User: The target is a Panacea domain-containing protein from Phytoplasma.

Target sequence: MKDNNNQKEITVFDIANYIIVNSKNDPNLTHMKLHKVIYYSYVKYLLKYKKPLISEKPKAWLYGPVFGKLYFVLKEYYEKQIKKPLPNGKLKKIDIGRQKVIDEILNLCKKLNGYKLSYISHTQEPWIQIYNQRYENNNNIIPDNLLVEYFSKKDNVLK

Starting minibinder: MSKKSKKKKGIREFLKEILEDLDEEMEKVFRKFYKKFDKLMDKIEKMPEDEENKKKRKELEKKADKIFLDYFSEFKKAFDEYEEIEEEYEKLQ

A model of the two together, with the target as the first chain:
């Protein structure tokens, strides 16, 4: 049992490393796919637990929702399969609640690649609304309330 | 093997080849867009935020929106066709 108030904050790199370790047999695990698996895990976790998966918010970038800190680390991978955990995160035990959500999304995305996932995200209002007004608001963060509003009506977050 | 079974197997192989071609097309469309847009966004980010560059910055942003719309249209067409063909492919096992 954990001690009270003793947990370090889970970062996008910790989540990324969990996904990488659990996707060793996925030749499609590129940095693009990794971002989308984290994004949809963020959405699903938010719907289930009413709180964010991590403190960093997804941003509506050109090729869909991404996490800025992770993007800059992963630029060197380009379209290559990511096979090794990132040094920016720790190989630590992610709590069971987060694990179950991430595993569900991994299964849902099992046969999809980053290009298809990016396109799917482009068809969904959270990205569309924020991207279309990104210059007027000086902000491309996709807010949690918009994610809840859109995705709470969905059985499958990829539809 | 019966005529019906042999014809069904031939159709399934044909659909698989179309799916592979559409996958390749989607990848090419995305790669073209990614390279073009990434270079343009680099220009925009490096551009000073002063009045001298304000008009040029807006012009580049409009160009970026046009590039995205062209990409989205091309990708959507291939993706929709892929989904239709994949449904037929799955019916044939």
């Amino acid at each position: 049992m954990k001690d009270n108030n003793n947990q370090k904050e889970i970062t996008v790199f910790d989540i990324a490393n969990y996904i990488i370790v659990n996707s060793k047999n996925d030749p499609n695990l590129t940095h693009m796919k990794l971002h989308k698996v984290i994004y949809y895990s963020y959405v699903k976790y938010l719907l289930k637990y009413k709180k964010p998966l991590i403190s960093e918010k997804p941003k509506a970038w050109l090729y869909g929702p991404v996490f800025g800190k992770l993007y800059f680390v992963l630029k060197e991978y380009y379209e290559k399969q990511i096979k090794k955990p990132l040094p920016n995160g720790k190989l630590k035990k992610i709590d069971i609640g987060r694990q179950k959500v991430i595993d569900e999304i991994l299964n849902l995305c099992k046969k999809l690649n980053g290009y298809k996932l990016s396109y799917i995200s482009h068809t969904q209002e959270p990205w569309i609304q924020i991207y279309n007004q990104r210059y007027e608001n000086n902000n491309n963060i996709i807010p949690d309330n918009l994610l809840v509003e859109y995705f709470s009506k969905k059985d499958n977050v990829l539809k | 093997m019966s005529k019906k079974s042999k014809k069904k197997k031939g159709i399934r192989e044909f659909l698989k080849e179309i799916l592979e071609d559409l996958d390749e097309e989607m990848e090419k469309v995305f790669r073209k867009f990614y390279k073009k847009f990434d270079k343009l966004m680099d220009k925009i980010e490096k551009m000073p935020e002063d009045e001298e560059n304000k008009k040029k910055r807006k012009e580049l942003e409009k160009k970026a929106d046009k590039i995205f719309l062209d990409y989205f249209s091309e990708f959507k067409k291939a993706f929709d066709e892929y989904e239709e063909i994949e449904e037929e492919y799955e019916k044939l096992q």

Advisor: Every structure and outcome here is a computed prediction, with no binding measurements behind it.

User: The first trial is D65Q. Binder Asp65 forms a salt bridge with target Arg134. How does the variant fare against the starting design?

Advisor: It is predicted to fare worse, and no reliable bound arrangement emerges. Glutamine has no charge to pair with the arginine, which probably explains the loss.

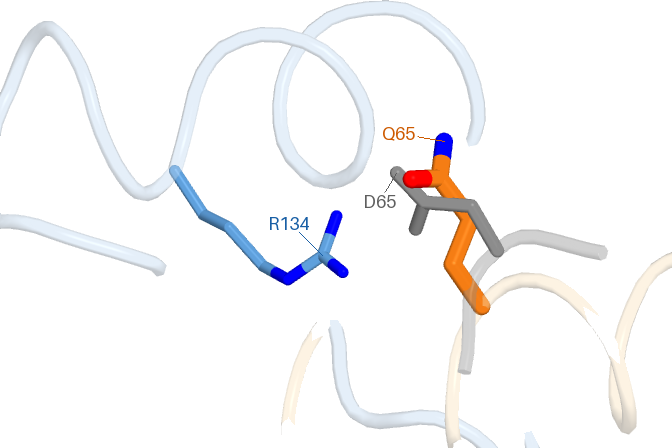
D65Q beside target Arg134, with the old side chain gray, the new one orange and the target's residues blue. Here and below, any dashes link polar atoms that lie close in one sampled model; the discussion ignores those that don't recur across predictions.

User: Binder Phe79 rests against target Lys116, Tyr119 and Ile120. Rate F79V: helps, hurts, or neutral?

Advisor: It hurts in the prediction, leaving the binder's placement uncertain. Valine is probably too short to cover that patch.

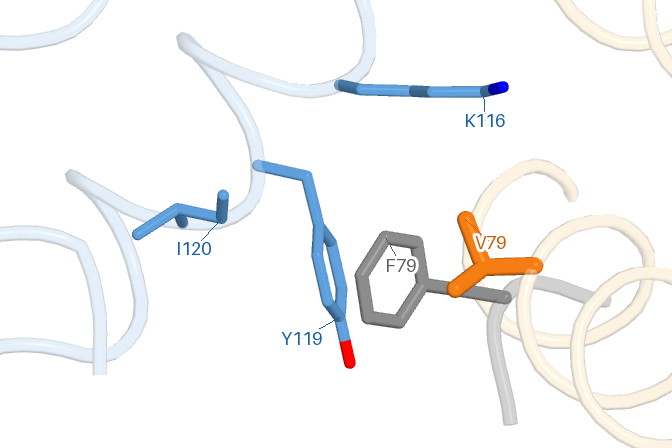
F79V with target Lys116, Tyr119 and Ile120.

User: Binder Glu27 lies against target Tyr115. How does E27D affect the favourability of binding?

Advisor: Predicted favourability goes down, so the starting design stays. The new contacts are unclear, but aspartate keeps the charge, suggesting that glutamate's extra length matters.

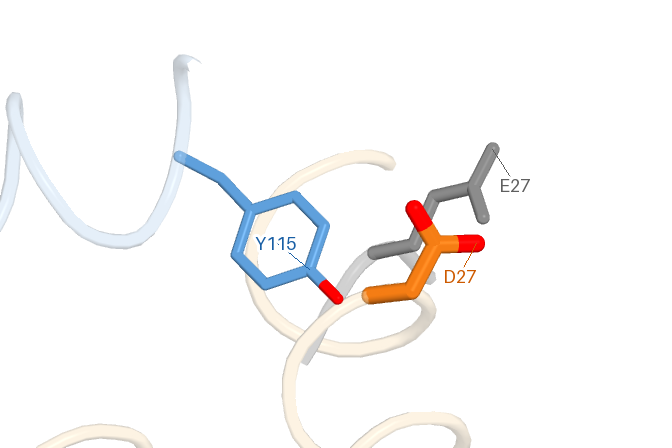
E27D next to target Tyr115.

User: Binder Ala64, in the second helix, has no consistent target contact. How does A64V fare?

Advisor: It is predicted to fare better and becomes the best design so far. Valine reaches target Leu62, likely filling a small hydrophobic gap that alanine leaves open.

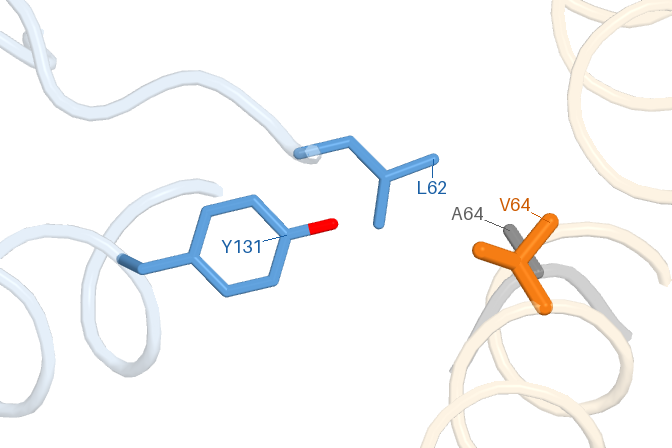
A64V with target Leu62 and Tyr131.

User: Binder Phe68 touches target Leu62, His122 and Trp127. Does adding F68L help, hurt, or make no difference?

Advisor: It is about neutral in the prediction and is not kept. Leucine touches target Leu62 and Tyr131, while binder Phe72 gains target Trp127 and loses Tyr119. That rearrangement may compensate for the missing ring.

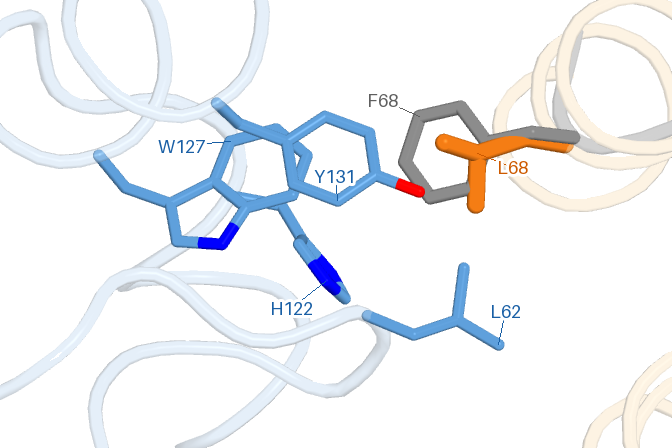
F68L among target Leu62, His122, Trp127 and Tyr131.

User: With Val64 in place, binder Phe79 still meets target Lys116, Tyr119 and Ile120. What does F79V do to the favourability of binding now?

Advisor: It drops sharply in the prediction, relative to the best design so far. No dependable complex emerges, so the contact gained at binder position 64 apparently cannot make up for this ring.

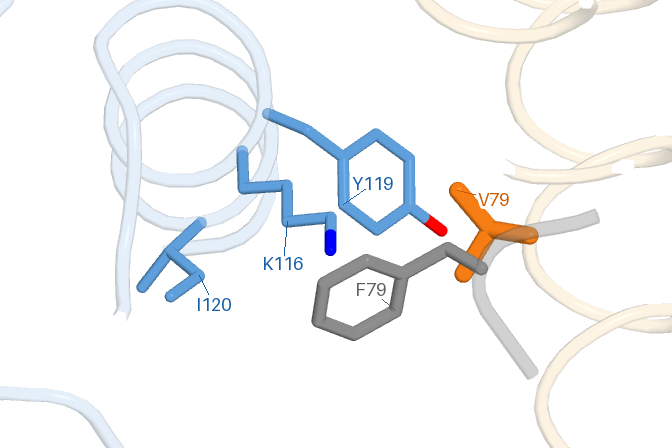
F79V in the Val64 binder, with target Lys116, Tyr119 and Ile120.

User: Binder Phe75 sits against target Tyr115 and Tyr119. How does F75E compare with the best design so far?

Advisor: It is predicted to fare far worse, with no trustworthy placement. The replacement probably removes aromatic packing and puts a charge where shedding water is costly.

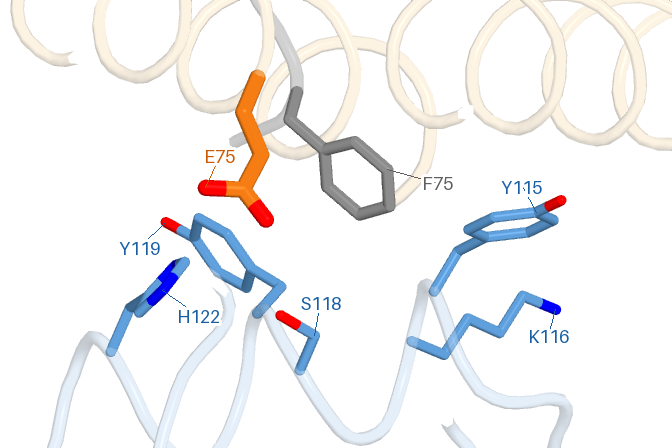
F75E with target Tyr115, Lys116, Ser118, Tyr119 and His122.

User: In the first helix, binder Phe30 contacts target Met32 and Tyr115. How would you rate F30L?

Advisor: It hurts predicted binding badly, and leucine's contacts cannot be assigned. Since leucine is also hydrophobic, the ring's size or flat shape seems to matter.

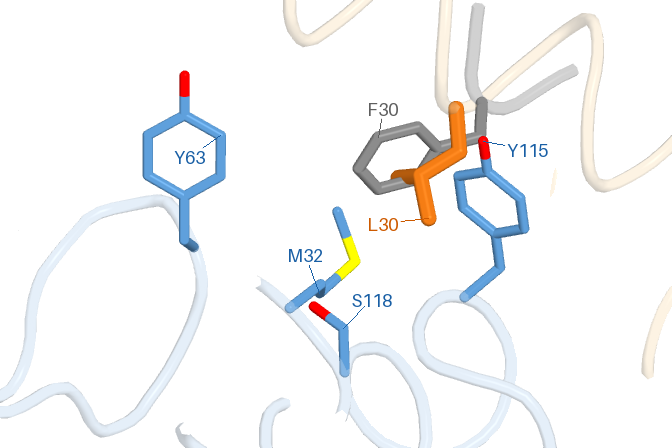
F30L with target Met32, Tyr63, Tyr115 and Ser118.

User: F79I changes the binder ring lying on target Lys116, Tyr119 and Ile120. Does binding become more or less favourable?

Advisor: Far less favourable, by prediction, and the bound arrangement is uncertain. Isoleucine is larger than valine, but both branch near the backbone and probably lack the ring's reach and broad face.

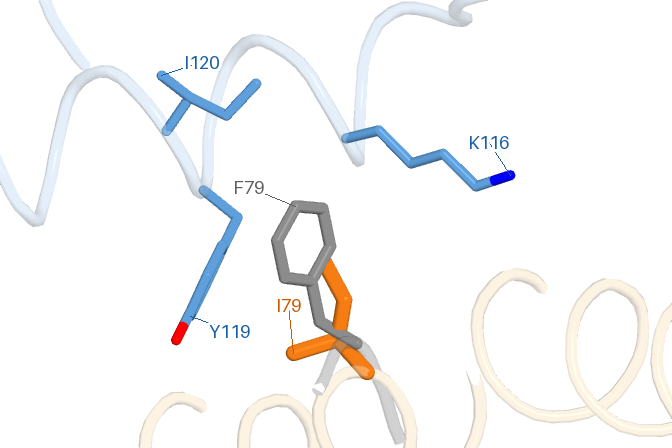
F79I facing target Lys116, Tyr119 and Ile120.

User: Binder Glu61 touches target Tyr135 and shares a backbone hydrogen bond with it. How does E61H fare?

Advisor: It is predicted to fare far better, joining Val64 in the best design so far. Histidine lies against target Tyr135 without that hydrogen bond. Its ring may suit the tyrosine better, though the contacts alone do not explain so large a gain.

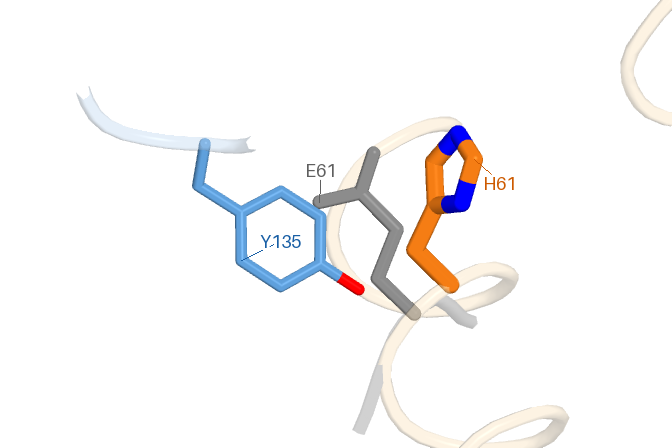
E61H beside target Tyr135.

User: Binder Val64 touches target Leu62. Is V64W helpful, harmful, or neutral?

Advisor: Very harmful in the prediction, so valine stays. Tryptophan reaches target Leu62, Tyr131 and Arg134, but binder Asp38 loses a hydrogen bond to target Tyr63. The bulky ring may disturb the surrounding fit despite touching more of the target.

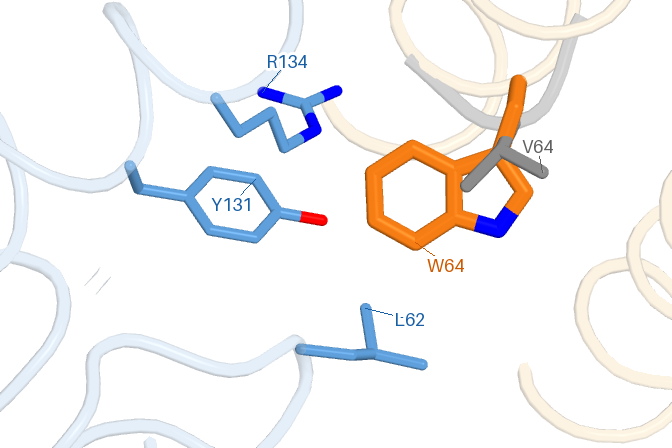
V64W with target Leu62, Tyr131 and Arg134.

User: Binder Phe37, in the first helix, also leans on target Leu62. How does F37T affect the favourability of binding?

Advisor: Predicted favourability goes up, and the replacement is carried forward. Threonine keeps that contact and hydrogen-bonds to target Tyr63, which loses its bond to binder Asp38. Binder Phe33 gains contact with target Leu62 and Tyr63, and binder Glu49 with target Asn138. A smaller, polar side chain may let this target loop settle closer.

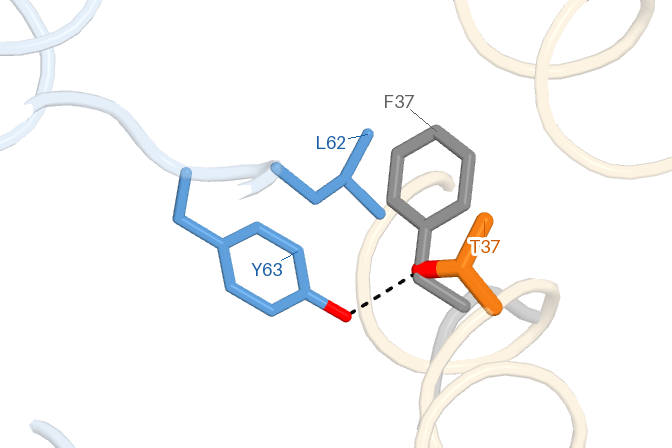
F37T with target Leu62 and Tyr63.

User: Binder Tyr71 only grazes target Tyr119 and His122. How does Y71R fare against the best design so far?

Advisor: It is predicted to fare worse. Arginine finds no steady target partner. Binder Phe30 gains target Ser118, and binder Asp42 forms a salt bridge with target Lys75. However, binder Glu49, Phe72 and Phe75 lose target Asn138, Thr123 and Lys116, respectively. The tyrosine may help position its neighbours.

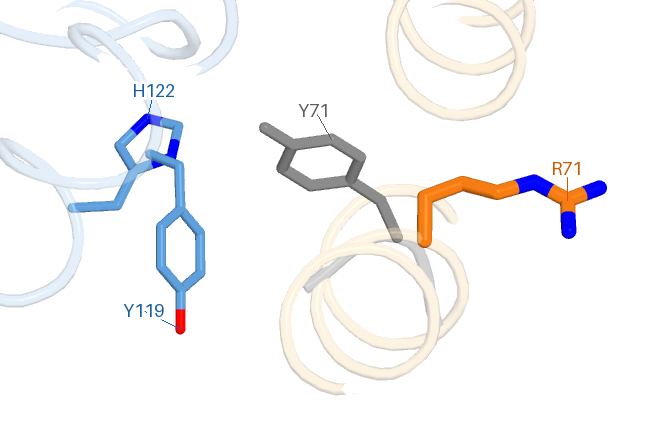
Y71R near target Tyr119 and His122.

User: Binder Tyr34 rests on target Tyr63 and Tyr78. Rate Y34E: helps, hurts, or neutral?

Advisor: Roughly neutral in the prediction, so tyrosine stays. Glutamate keeps target Tyr63, loses Tyr78 and sits near the like-charged target Glu79. Binder Phe30 gains target Ser118, which may offset those drawbacks.

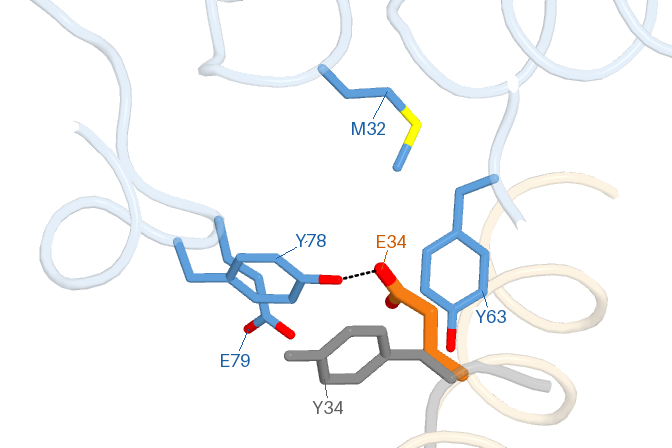
Y34E with target Met32, Tyr63, Tyr78 and Glu79.

User: Binder Arg31 lies against target Glu79 and forms a salt bridge with it. How does R31Y affect the favourability of binding?

Advisor: It is predicted to be about unchanged, so arginine stays. Tyrosine touches target Tyr78 and Glu79 and hydrogen-bonds to the backbone of the former. Binder Asp23 and Met26 gain contacts with target Tyr115, and binder Asp38 hydrogen-bonds to target Tyr78. Together these may balance the lost salt bridge.

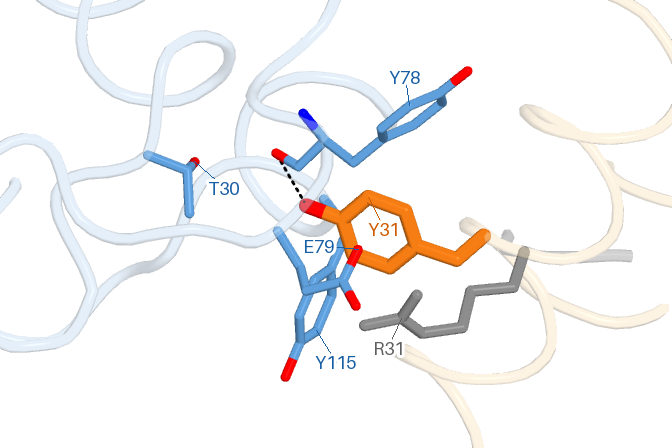
R31Y with target Thr30, Tyr78, Glu79 and Tyr115.

User: Which design is best overall?

Advisor: The one carrying F37T, E61H and A64V. It is predicted to bind far better than the start, with a confidently modelled interface.

Its sequence: MSKKSKKKKGIREFLKEILEDLDEEMEKVFRKFYKKTDKLMDKIEKMPEDEENKKKRKELHKKVDKIFLDYFSEFKKAFDEYEEIEEEYEKLQ

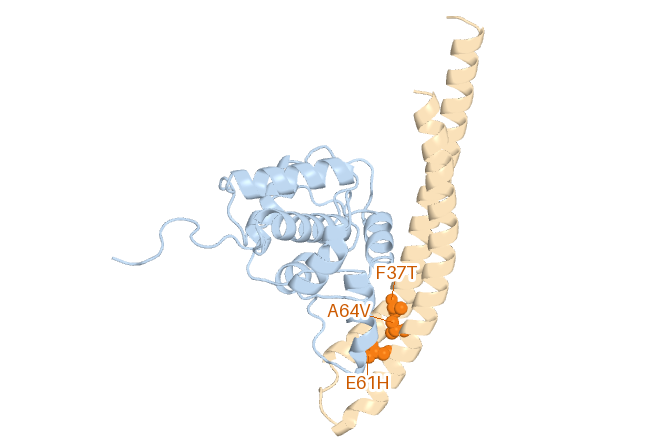
The final complex, with the target pale blue, the binder pale orange and the side chains changed by F37T, E61H and A64V as orange spheres.

User: What does this target want from a binder?

Advisor: The predictions favour aromatic rings at binder positions 30, 75 and 79, against the target helix bearing Tyr115, Lys116 and Tyr119. Near target Arg134 and Tyr135, they favour binder Asp65 for its salt bridge and binder His61, which touches both and hydrogen-bonds to the arginine in the final model. The target loop at Leu62 and Tyr63 appears to suit modest side chains: hydrophobic valine at binder position 64 and hydrogen-bonding threonine at 37.

Binder positions 31, 34 and 68 tolerate the replacements tried, without predicted gain. The predictions argue against shortening binder Glu27, neutralising Asp65, putting a charge at 71 or 75, placing tryptophan at 64, or exchanging the rings at 30 and 79 for smaller aliphatic side chains.